Researcher: The target is an oxidoreductase from Betaproteobacteria: MNNVPSLKVIDGRAAQDPDQPGVLKLPNDADPMTLAGGLAGVERIELQFPHFTDGRAYSQAYLLRRRLRFTGDLRATGDVQIDQLLQMARTGFSSAVLNDGLDPAEAAQHLEQFSGFYQRDLTGA

The starting design is a 64-residue minibinder: QEYSFTERLQIFLEFLRENPGLSREEKREKFREFLRAMNKKGMIFFPDEDMDDFIDDYEEDFLN

Predicted starting complex, target first:
Amino acid sequence: MNNVPSLKVIDGRAAQDPDQPGVLKLPNDADPMTLAGGLAGVERIELQFPHFTDGRAYSQAYLLRRRLRFTGDLRATGDVQIDQLLQMARTGFSSAVLNDGLDPAEAAQHLEQFSGFYQRDLTGA
Amino acid sequence: QEYSFTERLQIFLEFLRENPGLSREEKREKFREFLRAMNKKGMIFFPDEDMDDFIDDYEEDFLN
């Protein structure tokens, strides 16, 4: 893998999309291999970091991408810290909701430092 | 002091980079041992058959 994949960073205070159909919230202790054949119609899977030291969501993300070949939005939620975002992107997450109070601009700068991630368009519409 | 899996992985990758006397395969075996240790701690749950693919994603990081 020569490029770091894009990761959409979401402000924890503004992020909510509870009405989107096809969202699966997977418990942190669930084995994603039990979902084999059950992902039809799922557009986003939300994985949980109950504490920043817990790495099980990384394993869940890896298995979903590599073994179950999930192509939808894979979102990190919970105790998401800025210094984890690069590894989240490398593991297969496509979006992350920052822990409350963390600055999305700082997160974007951190990711830019290590990759060719696209910057936010600052010109607006 | 509690470290995230991300922090543990970064410390481990630095250890590999700082050991030029280890061959590529020796570094990869050390990486497998690291992942197995993290599995035993309950920090992750990578099956052995997925470890080499995971390690492949980080090879640039520990050889350079």
């Amino acid at each position: 893998m020569n490029n770091v994949p894009s990761l959409k960073v979401i402000d924890g205070r503004a992020a909510q999309d509870p009405d989107q159909p096809g969202v699966l919230k997977l418990p942190n202790d669930a084995d994603p291999m039990t979902l084999a054949g059950g992902l039809a119609g799922v557009e986003r899977i939300e994985l949980q970091f109950p504490h920043f030291t817990d790495g099980r969501a990384y394993s869940q993300a890896y298995l979903l991408r590599r073994r179950l070949r999930f192509t939808g939005d894979l979102r990190a939620t919970g105790d998401v810290q800025i210094d984890q975002l690069l590894q989240m992107a490398r593991t297969g997450f496509s979006s992350a909701v920052l822990n409350d109070g963390l600055d999305p601009a700082e997160a974007a700068q951190h990711l830019e430092q290590f990759s060719g991630f696209y910057q936010r368009d600052l010109t607006g519409a | 002091q509690e470290y995230s899996f991300t922090e543990r992985l970064q410390i481990f990758l630095e250890f590999l980079r700082e050991n030029p006397g280890l061959s590529r395969e020796e570094k990869r075996e050390k990486f497998r041992e690291f992942l197995r240790a993290m599995n035993k701690k309950g920090m992750i749950f990578f099956p052995d058959e997925d470890m080499d693919d995971f390690i492949d994603d980080y090879e640039e990081d520990f050889l350079n």

Where do they meet?

Modeller: The site takes in the target's loop from His51 to Asp54, a helical stretch from Gly55 to Arg67, and another from Asp83 to Thr91. The binder meets it with the start of helix 1, a loop around residues 43 to 46, and helix 3, whose aspartates pair with target Arg66, Arg67 and Arg90. All structures and outcomes here are predictions, untested by experiment.

Researcher: What does F45D do? The binder's loop residue Phe45 lies against target Pro32, Arg56, Ser59, Gln60 and Leu63, with a backbone hydrogen bond to that serine.

Modeller: The mutant ranks higher and becomes the incumbent, the design that further mutations build on. Asp45 keeps the hydrogen bond and gives up the ring's packing. An acid may suit the neighbourhood of target Arg56, though no salt bridge appears.

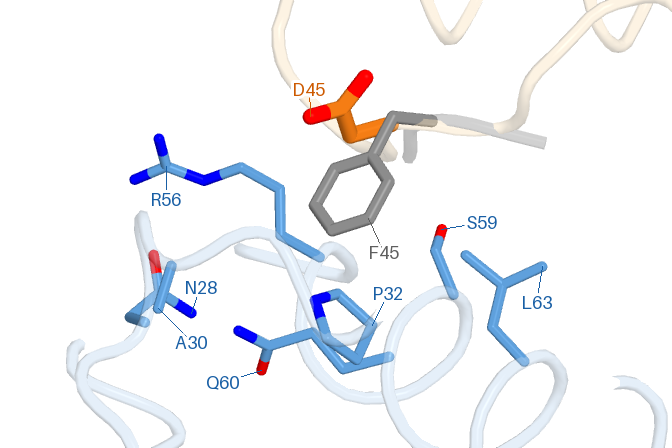
F45D near target Arg56, Ser59 and Leu63, with the old side chain gray, the new one orange and target residues blue. These views use one predicted model apiece and draw its polar contacts as dashes; some don't hold up in repeat predictions, and the text doesn't count them.

Researcher: And Y3E+F54N+D61L? Binder Tyr3 grazes target Phe52 and Thr53. On helix 3, Phe54 has packing and a backbone hydrogen bond with target Tyr62, and Asp61 pairs with target Arg90.

Modeller: It ranks far lower, with no reliable placement on the target. Losing an aromatic contact and a salt bridge together is a plausible cause, but the mutations cannot be judged separately.

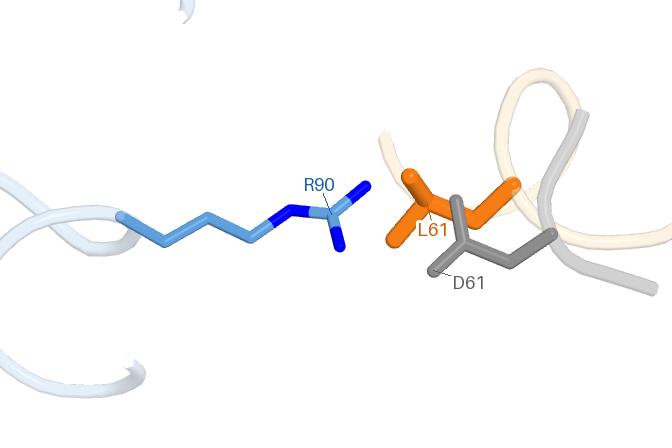
D61L beside target Arg90, with the mutant overlaid on the earlier design's pose.

Researcher: E18Q+M51K changes positions in helices 1 and 3 that have no lasting contact with the target. How does it fare?

Modeller: Lower than the incumbent, and its docking is uncertain. The contacts do not explain this. Lysine at 51 might disturb the binder's own packing.

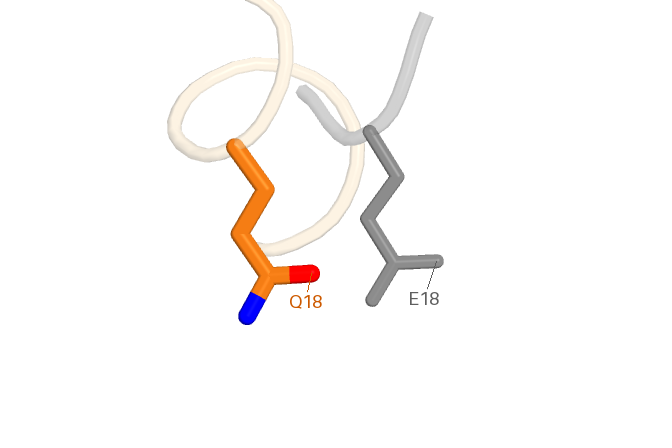
E18Q, with no target residue close enough to draw.

Researcher: What about D48E? Asp48, in helix 3, also lacks a regular partner on the target.

Modeller: The ranking is essentially unchanged, and the incumbent stays. Glu48 finds no partner either, and it preserves the charge, so the target probably sees little difference.

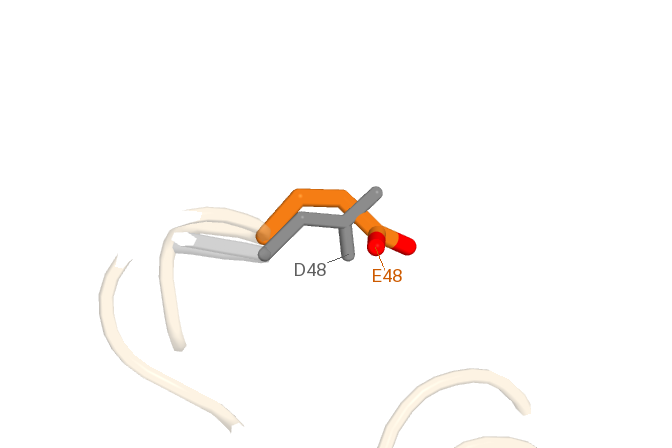
D48E, with no target residue in drawing range.

Researcher: T6A+E18Q alters helix 1. Thr6 hydrogen-bonds to target Tyr58 and rests against target Gln84 and Gln87, while Glu18 is off the interface.

Modeller: This ranks far higher, and both mutations carry forward. Ala6 touches only target Gln87, Gln18 stays unengaged, and binder Asp53 loses a backbone hydrogen bond to target Tyr62. Those contacts offer no obvious reason for the gain. A smaller residue at 6 may let the helix settle better, though T6A is not seen alone.

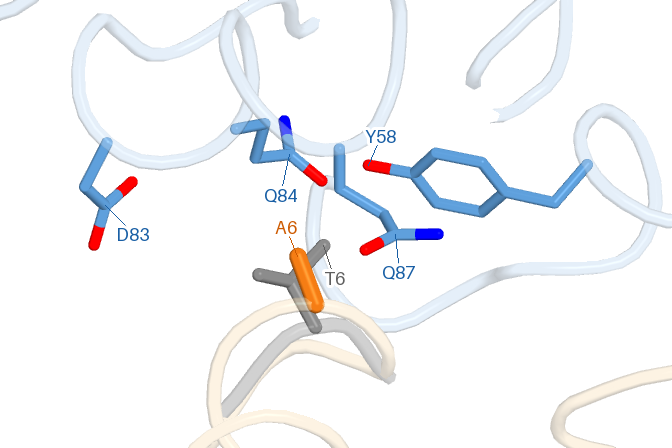
T6A among target Tyr58, Asp83, Gln84 and Gln87.

Researcher: How about G42D, where the binder's loop glycine only brushes target Arg56?

Modeller: It ranks far lower. Asp42 hydrogen-bonds to target Thr53 and the backbone of target Asp54, but sits near the latter's negative charge. Helix 1 gains contacts, while helix 3 loses hydrogen bonds to target Gln87 and Arg90. Repulsion, or the loss of glycine's backbone freedom, may shift the whole binder.

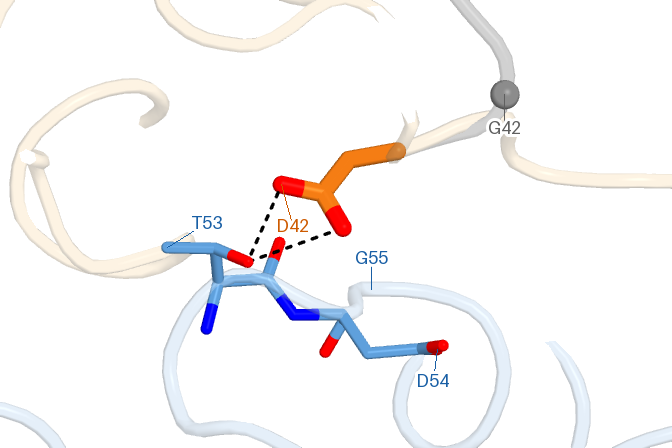
G42D beside target Thr53, Asp54 and Gly55.

Researcher: In F46L+E60D, the loop's Phe46 leans on target Ser59 and Tyr62, and Glu60 in helix 3 has no stable contact. What happens?

Modeller: The pair ranks higher and becomes the incumbent. Leu46 still meets target Tyr62, and Asp60 stays free. Binder Asp50 gains packing against target Leu63, and binder Asp53 recovers its backbone hydrogen bond to target Tyr62. Perhaps the smaller hydrophobic side chain lets helix 3 draw closer.

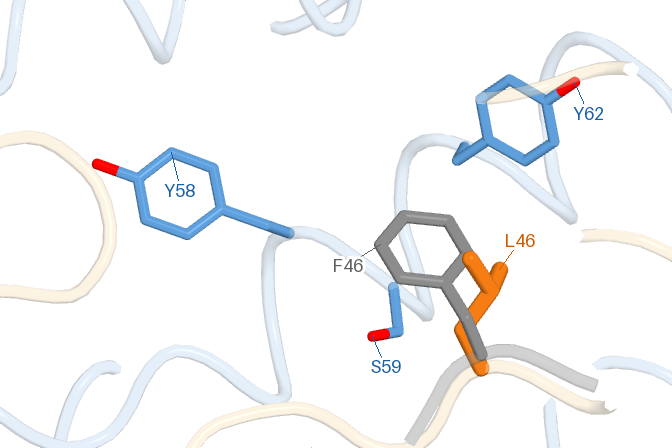
F46L near target Tyr58, Ser59 and Tyr62.

Researcher: Take D50S+D61K, both on helix 3. Asp50 touches target Leu63 and forms a salt bridge with target Arg67, as Asp61 does with target Arg90.

Modeller: That mutant ranks far lower and has no dependable pose. Serine removes one negative charge and lysine reverses another, which likely spoils the match to the target's arginines.

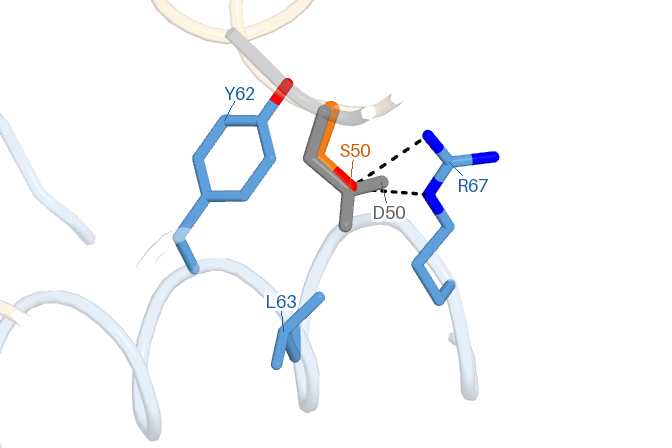
D50S near target Tyr62, Leu63 and Arg67.

Researcher: And F5I+Y58F? Binder Phe5, in helix 1, sits against target Tyr58. The binder's own Tyr58, in helix 3, hydrogen-bonds to target Gln87 and lies along target Arg90.

Modeller: It ranks far lower. Ile5 touches target Thr53, Gly55 and Tyr58, and Phe58 contacts target Gln87 and Arg90 without the hydrogen bond. The wider packing apparently cannot replace the ring at 5, the hydroxyl at 58, or both.

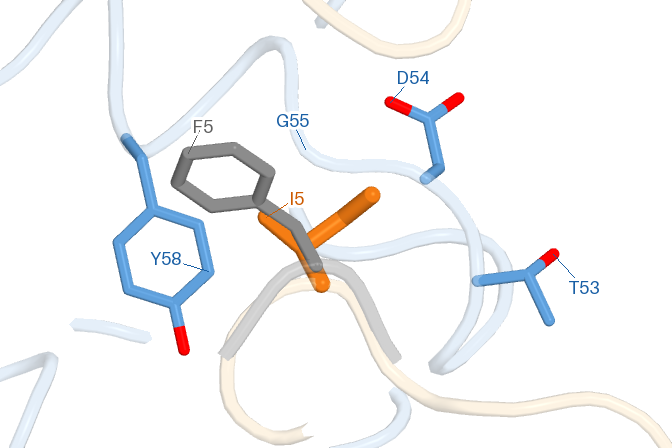
F5I beside target Thr53, Gly55 and Tyr58.

Researcher: What of A6W+D45R+D57E? Ala6 touches target Gln87, and Asp45 now rests on target Arg56 while bonding to target Ser59. Asp57, in helix 3, has a salt bridge to target Arg66 and a backbone hydrogen bond to target Arg90.

Modeller: The mutant comes out far lower, with no trustworthy arrangement of the complex. Tryptophan could crowd position 6, arginine could repel target Arg56, and glutamate could overreach the salt bridge. Any of these might be responsible.

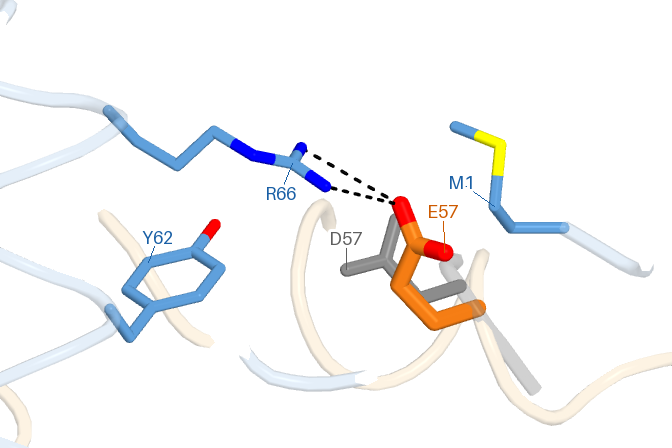
D57E near target Tyr62 and Arg66.

Researcher: D45I+D61L replaces the aspartate by target Arg56 and Ser59, and the one paired with target Arg90.

Modeller: It ranks far lower and cannot be placed with confidence. Both mutations put hydrocarbon where an acid lies near an arginine, so lost charge complementarity is a reasonable guess.

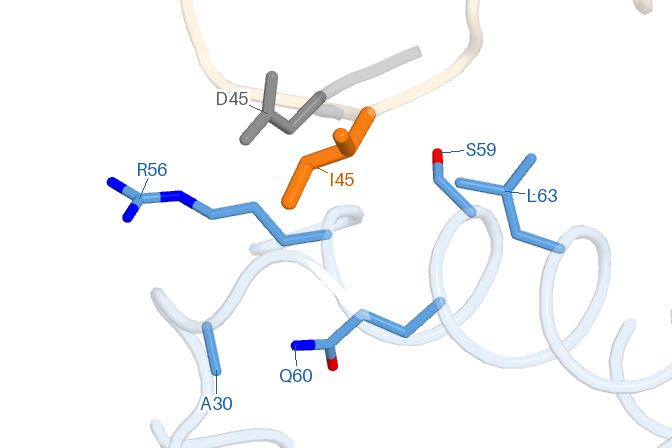
D45I near target Arg56, Ser59, Gln60 and Leu63.

Researcher: How does F5E+D60Y do? Phe5 contacts target Tyr58, and Asp60 has no consistent partner.

Modeller: Far lower, with the docking unresolved. I suspect the charge replacing the ring at 5, since that position is in the interface, but Tyr60 may contribute.

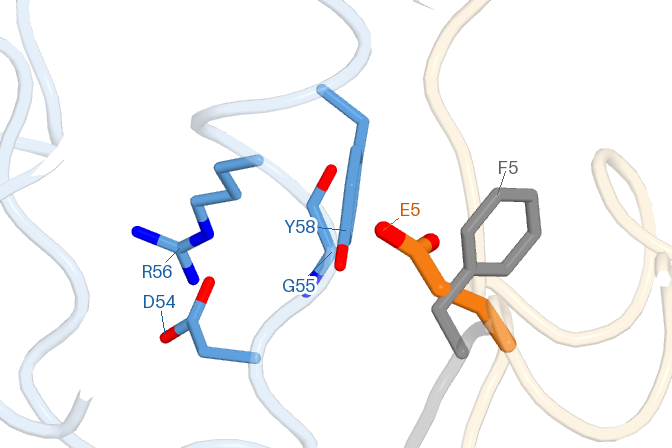
F5E near target Asp54, Gly55, Arg56 and Tyr58.

Researcher: Consider E2N+E7Q+F54Y. Glu2, near the binder's N-terminus, lies on target Phe52 and Thr53. Glu7 in helix 1 is close to the like-charged target Asp83, and Phe54 meets target Tyr62.

Modeller: This one ranks lower. Gln7 hydrogen-bonds to target Asp83 and Tyr54 keeps the old contacts, but Asn2 hardly reaches the target loop and binder Ser4 leaves target Gln84. Looser N-terminal packing, or the added hydroxyl at 54, may outweigh the new bond.

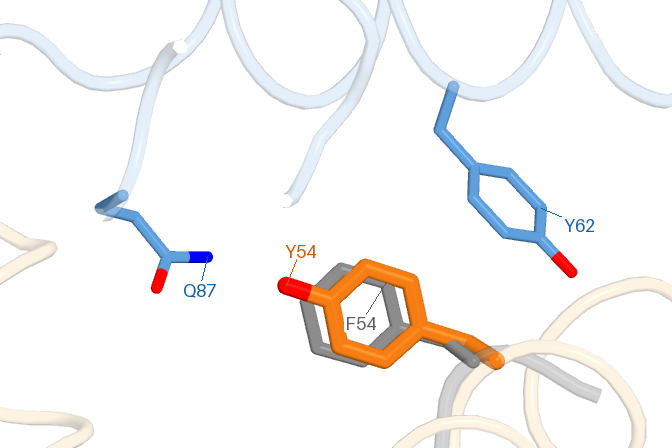
F54Y with target Tyr62 and Gln87.

Researcher: And E7Q+I11M+M43K? Glu7 faces target Asp83, and Ile11 in helix 1 has no lasting contact. The loop's Met43 touches target Thr53 and bonds backbone to backbone with target Gly55 and Arg56.

Modeller: It ranks higher and takes over as incumbent. Gln7 hydrogen-bonds to target Asp83, Met11 stays off the target, and Lys43 keeps the backbone bonds without the packing. Trading repulsion for a hydrogen bond is an appealing explanation, but E7Q also occurs in a lower-ranked mutant, so its companions matter.

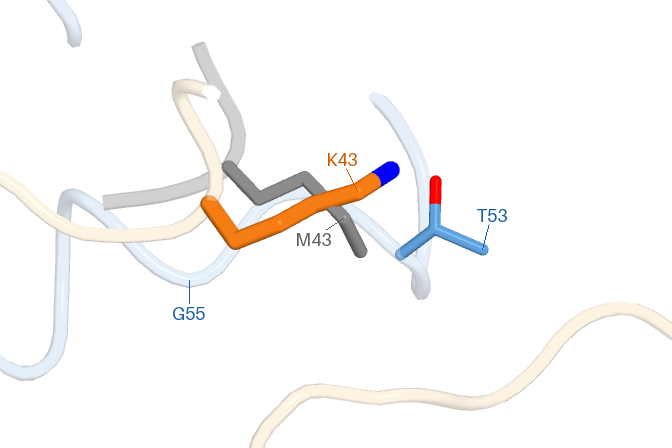
M43K beside target Thr53 and Gly55.

Researcher: What does G42E+Y58R do? Gly42 skims target Arg56, and binder Tyr58 engages target Gln87 and Arg90.

Modeller: It ranks far lower. Glu42 just grazes target Gly55. Arg58 hydrogen-bonds to target Gln87 and Thr91 but no longer lies along target Arg90. Helix 1 gains contacts while binder Asp50 slips off target Leu63. As with G42D, the loop may need glycine, and a positive charge near target Arg90 could add to the cost.

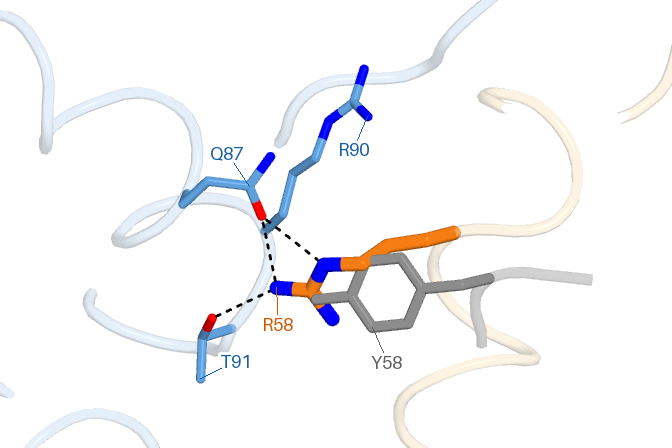
Y58R among target Gln87, Arg90 and Thr91.

Researcher: D50Y+F54L+D61L runs along helix 3, where Asp50 meets target Leu63 and Arg67, Phe54 meets target Tyr62, and Asp61 meets target Arg90.

Modeller: The mutant ranks lower. Each new residue keeps those neighbours, but packing replaces the salt bridges. The binder's N-terminal contacts rearrange, its Leu46 leaves target Tyr62, and its Asp57 loses the bond to target Arg90. Packing against the arginines seems a poor substitute for pairing with their charges.

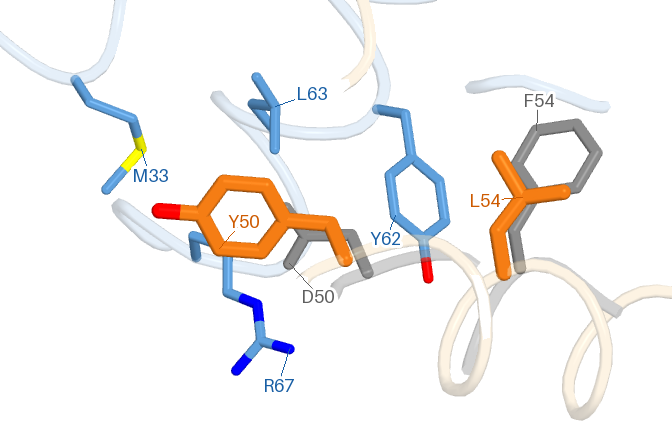
D50Y and F54L near target Tyr62, Leu63 and Arg67.

Researcher: How about E2K+Q7E+Y58F? Glu2 rests on target Phe52 and Thr53, Gln7 bonds to target Asp83, and binder Tyr58 bonds to target Gln87 while touching target Arg90.

Modeller: It falls far lower. Lys2 keeps its packing, but Glu7 again faces a like charge, Phe58 packs without its hydrogen bond, and binder Leu46 loses target Tyr62. Both mutants containing Y58F drop steeply, which suggests the hydroxyl matters without isolating it.

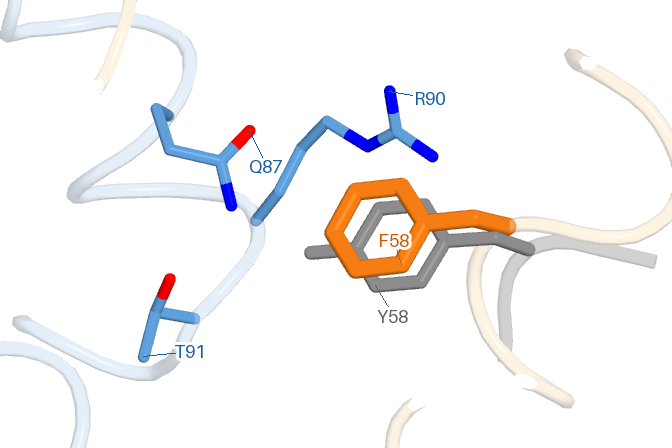
Y58F beside target Gln87, Arg90 and Thr91.

Researcher: And D45L+L46E, in the loop? Asp45 contacts target Arg56 and Ser59, and Leu46 sits against target Tyr62.

Modeller: That ranks far lower, and no convincing pose emerges. The loop still holds an acid and a leucine, so their order appears to count, with the acid by the arginine and the leucine by the aromatic ring.

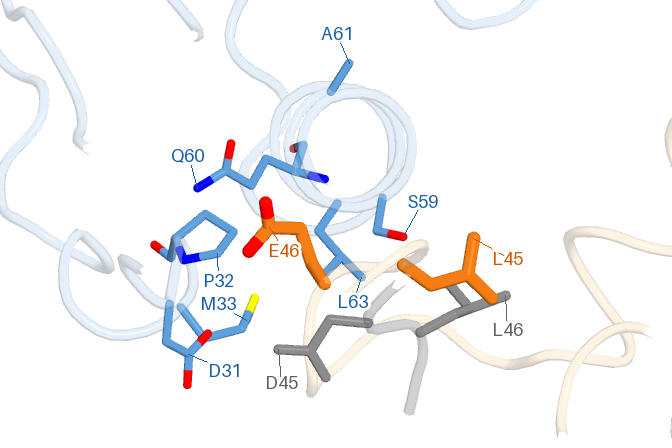
D45L and L46E overlaid on the earlier design's pose, near target Pro32, Ser59, Gln60 and Leu63.

Researcher: What happens with D57W? Asp57 has the salt bridge to target Arg66 and the backbone hydrogen bond to target Arg90.

Modeller: This mutation alone ranks far lower and leaves the placement uncertain. Tryptophan cannot form the salt bridge, and its bulk may also obstruct helix 3.

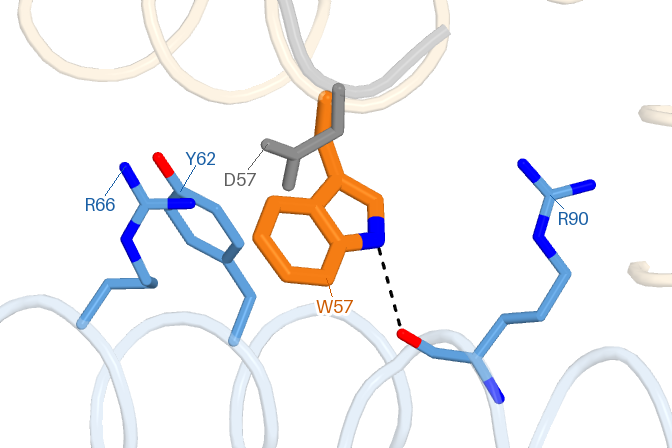
D57W among target Tyr62, Arg66 and Arg90.

Researcher: Which design is best overall?

Modeller: The incumbent carrying T6A+E7Q+I11M+E18Q+M43K+F45D+F46L+E60D. It ranks far higher than the start, and its interface is confidently predicted. Its sequence is: QEYSFAQRLQMFLEFLRQNPGLSREEKREKFREFLRAMNKKGKIDLPDEDMDDFIDDYEDDFLN

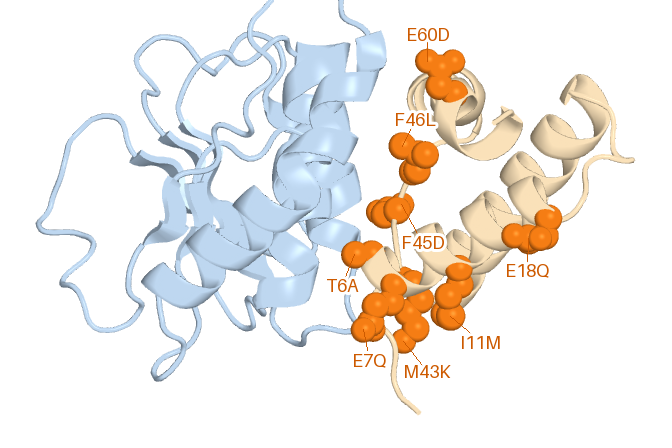
The final complex, with the target pale blue, the binder pale orange and side chains that differ from the start as orange spheres.

Researcher: So what does this target want from a binder?

Modeller: The predictions favor an acidic face on helix 3, with Asp50 and Asp53 pairing with target Arg67, Asp57 with target Arg66, and Asp61 with target Arg90. Among these acids, binder Phe54 covers target Tyr62, and binder Tyr58 offers a hydrogen bond to target Gln87 and packing to target Arg90.

In the binder's loop, they favor glycine at 42, aspartate at 45 and leucine at 46. Position 43 bonds to target Gly55 and Arg56 through its backbone and accepts methionine or lysine. Near the N-terminus, the favored pattern is Glu2 and Ser4 against target Phe52, an aromatic ring at 5, a small residue at 6, and a neutral hydrogen-bonding partner for target Asp83 at 7.

They argue against acids near target Asp54 or Asp83, hydrophobic or positive replacements for the aspartates facing arginines, and acids at binder positions 5 and 46. The evidence is most direct at binder positions 42, 45 and 57, where single mutations move the ranking. The other preferences are inferred from contacts and combined mutations.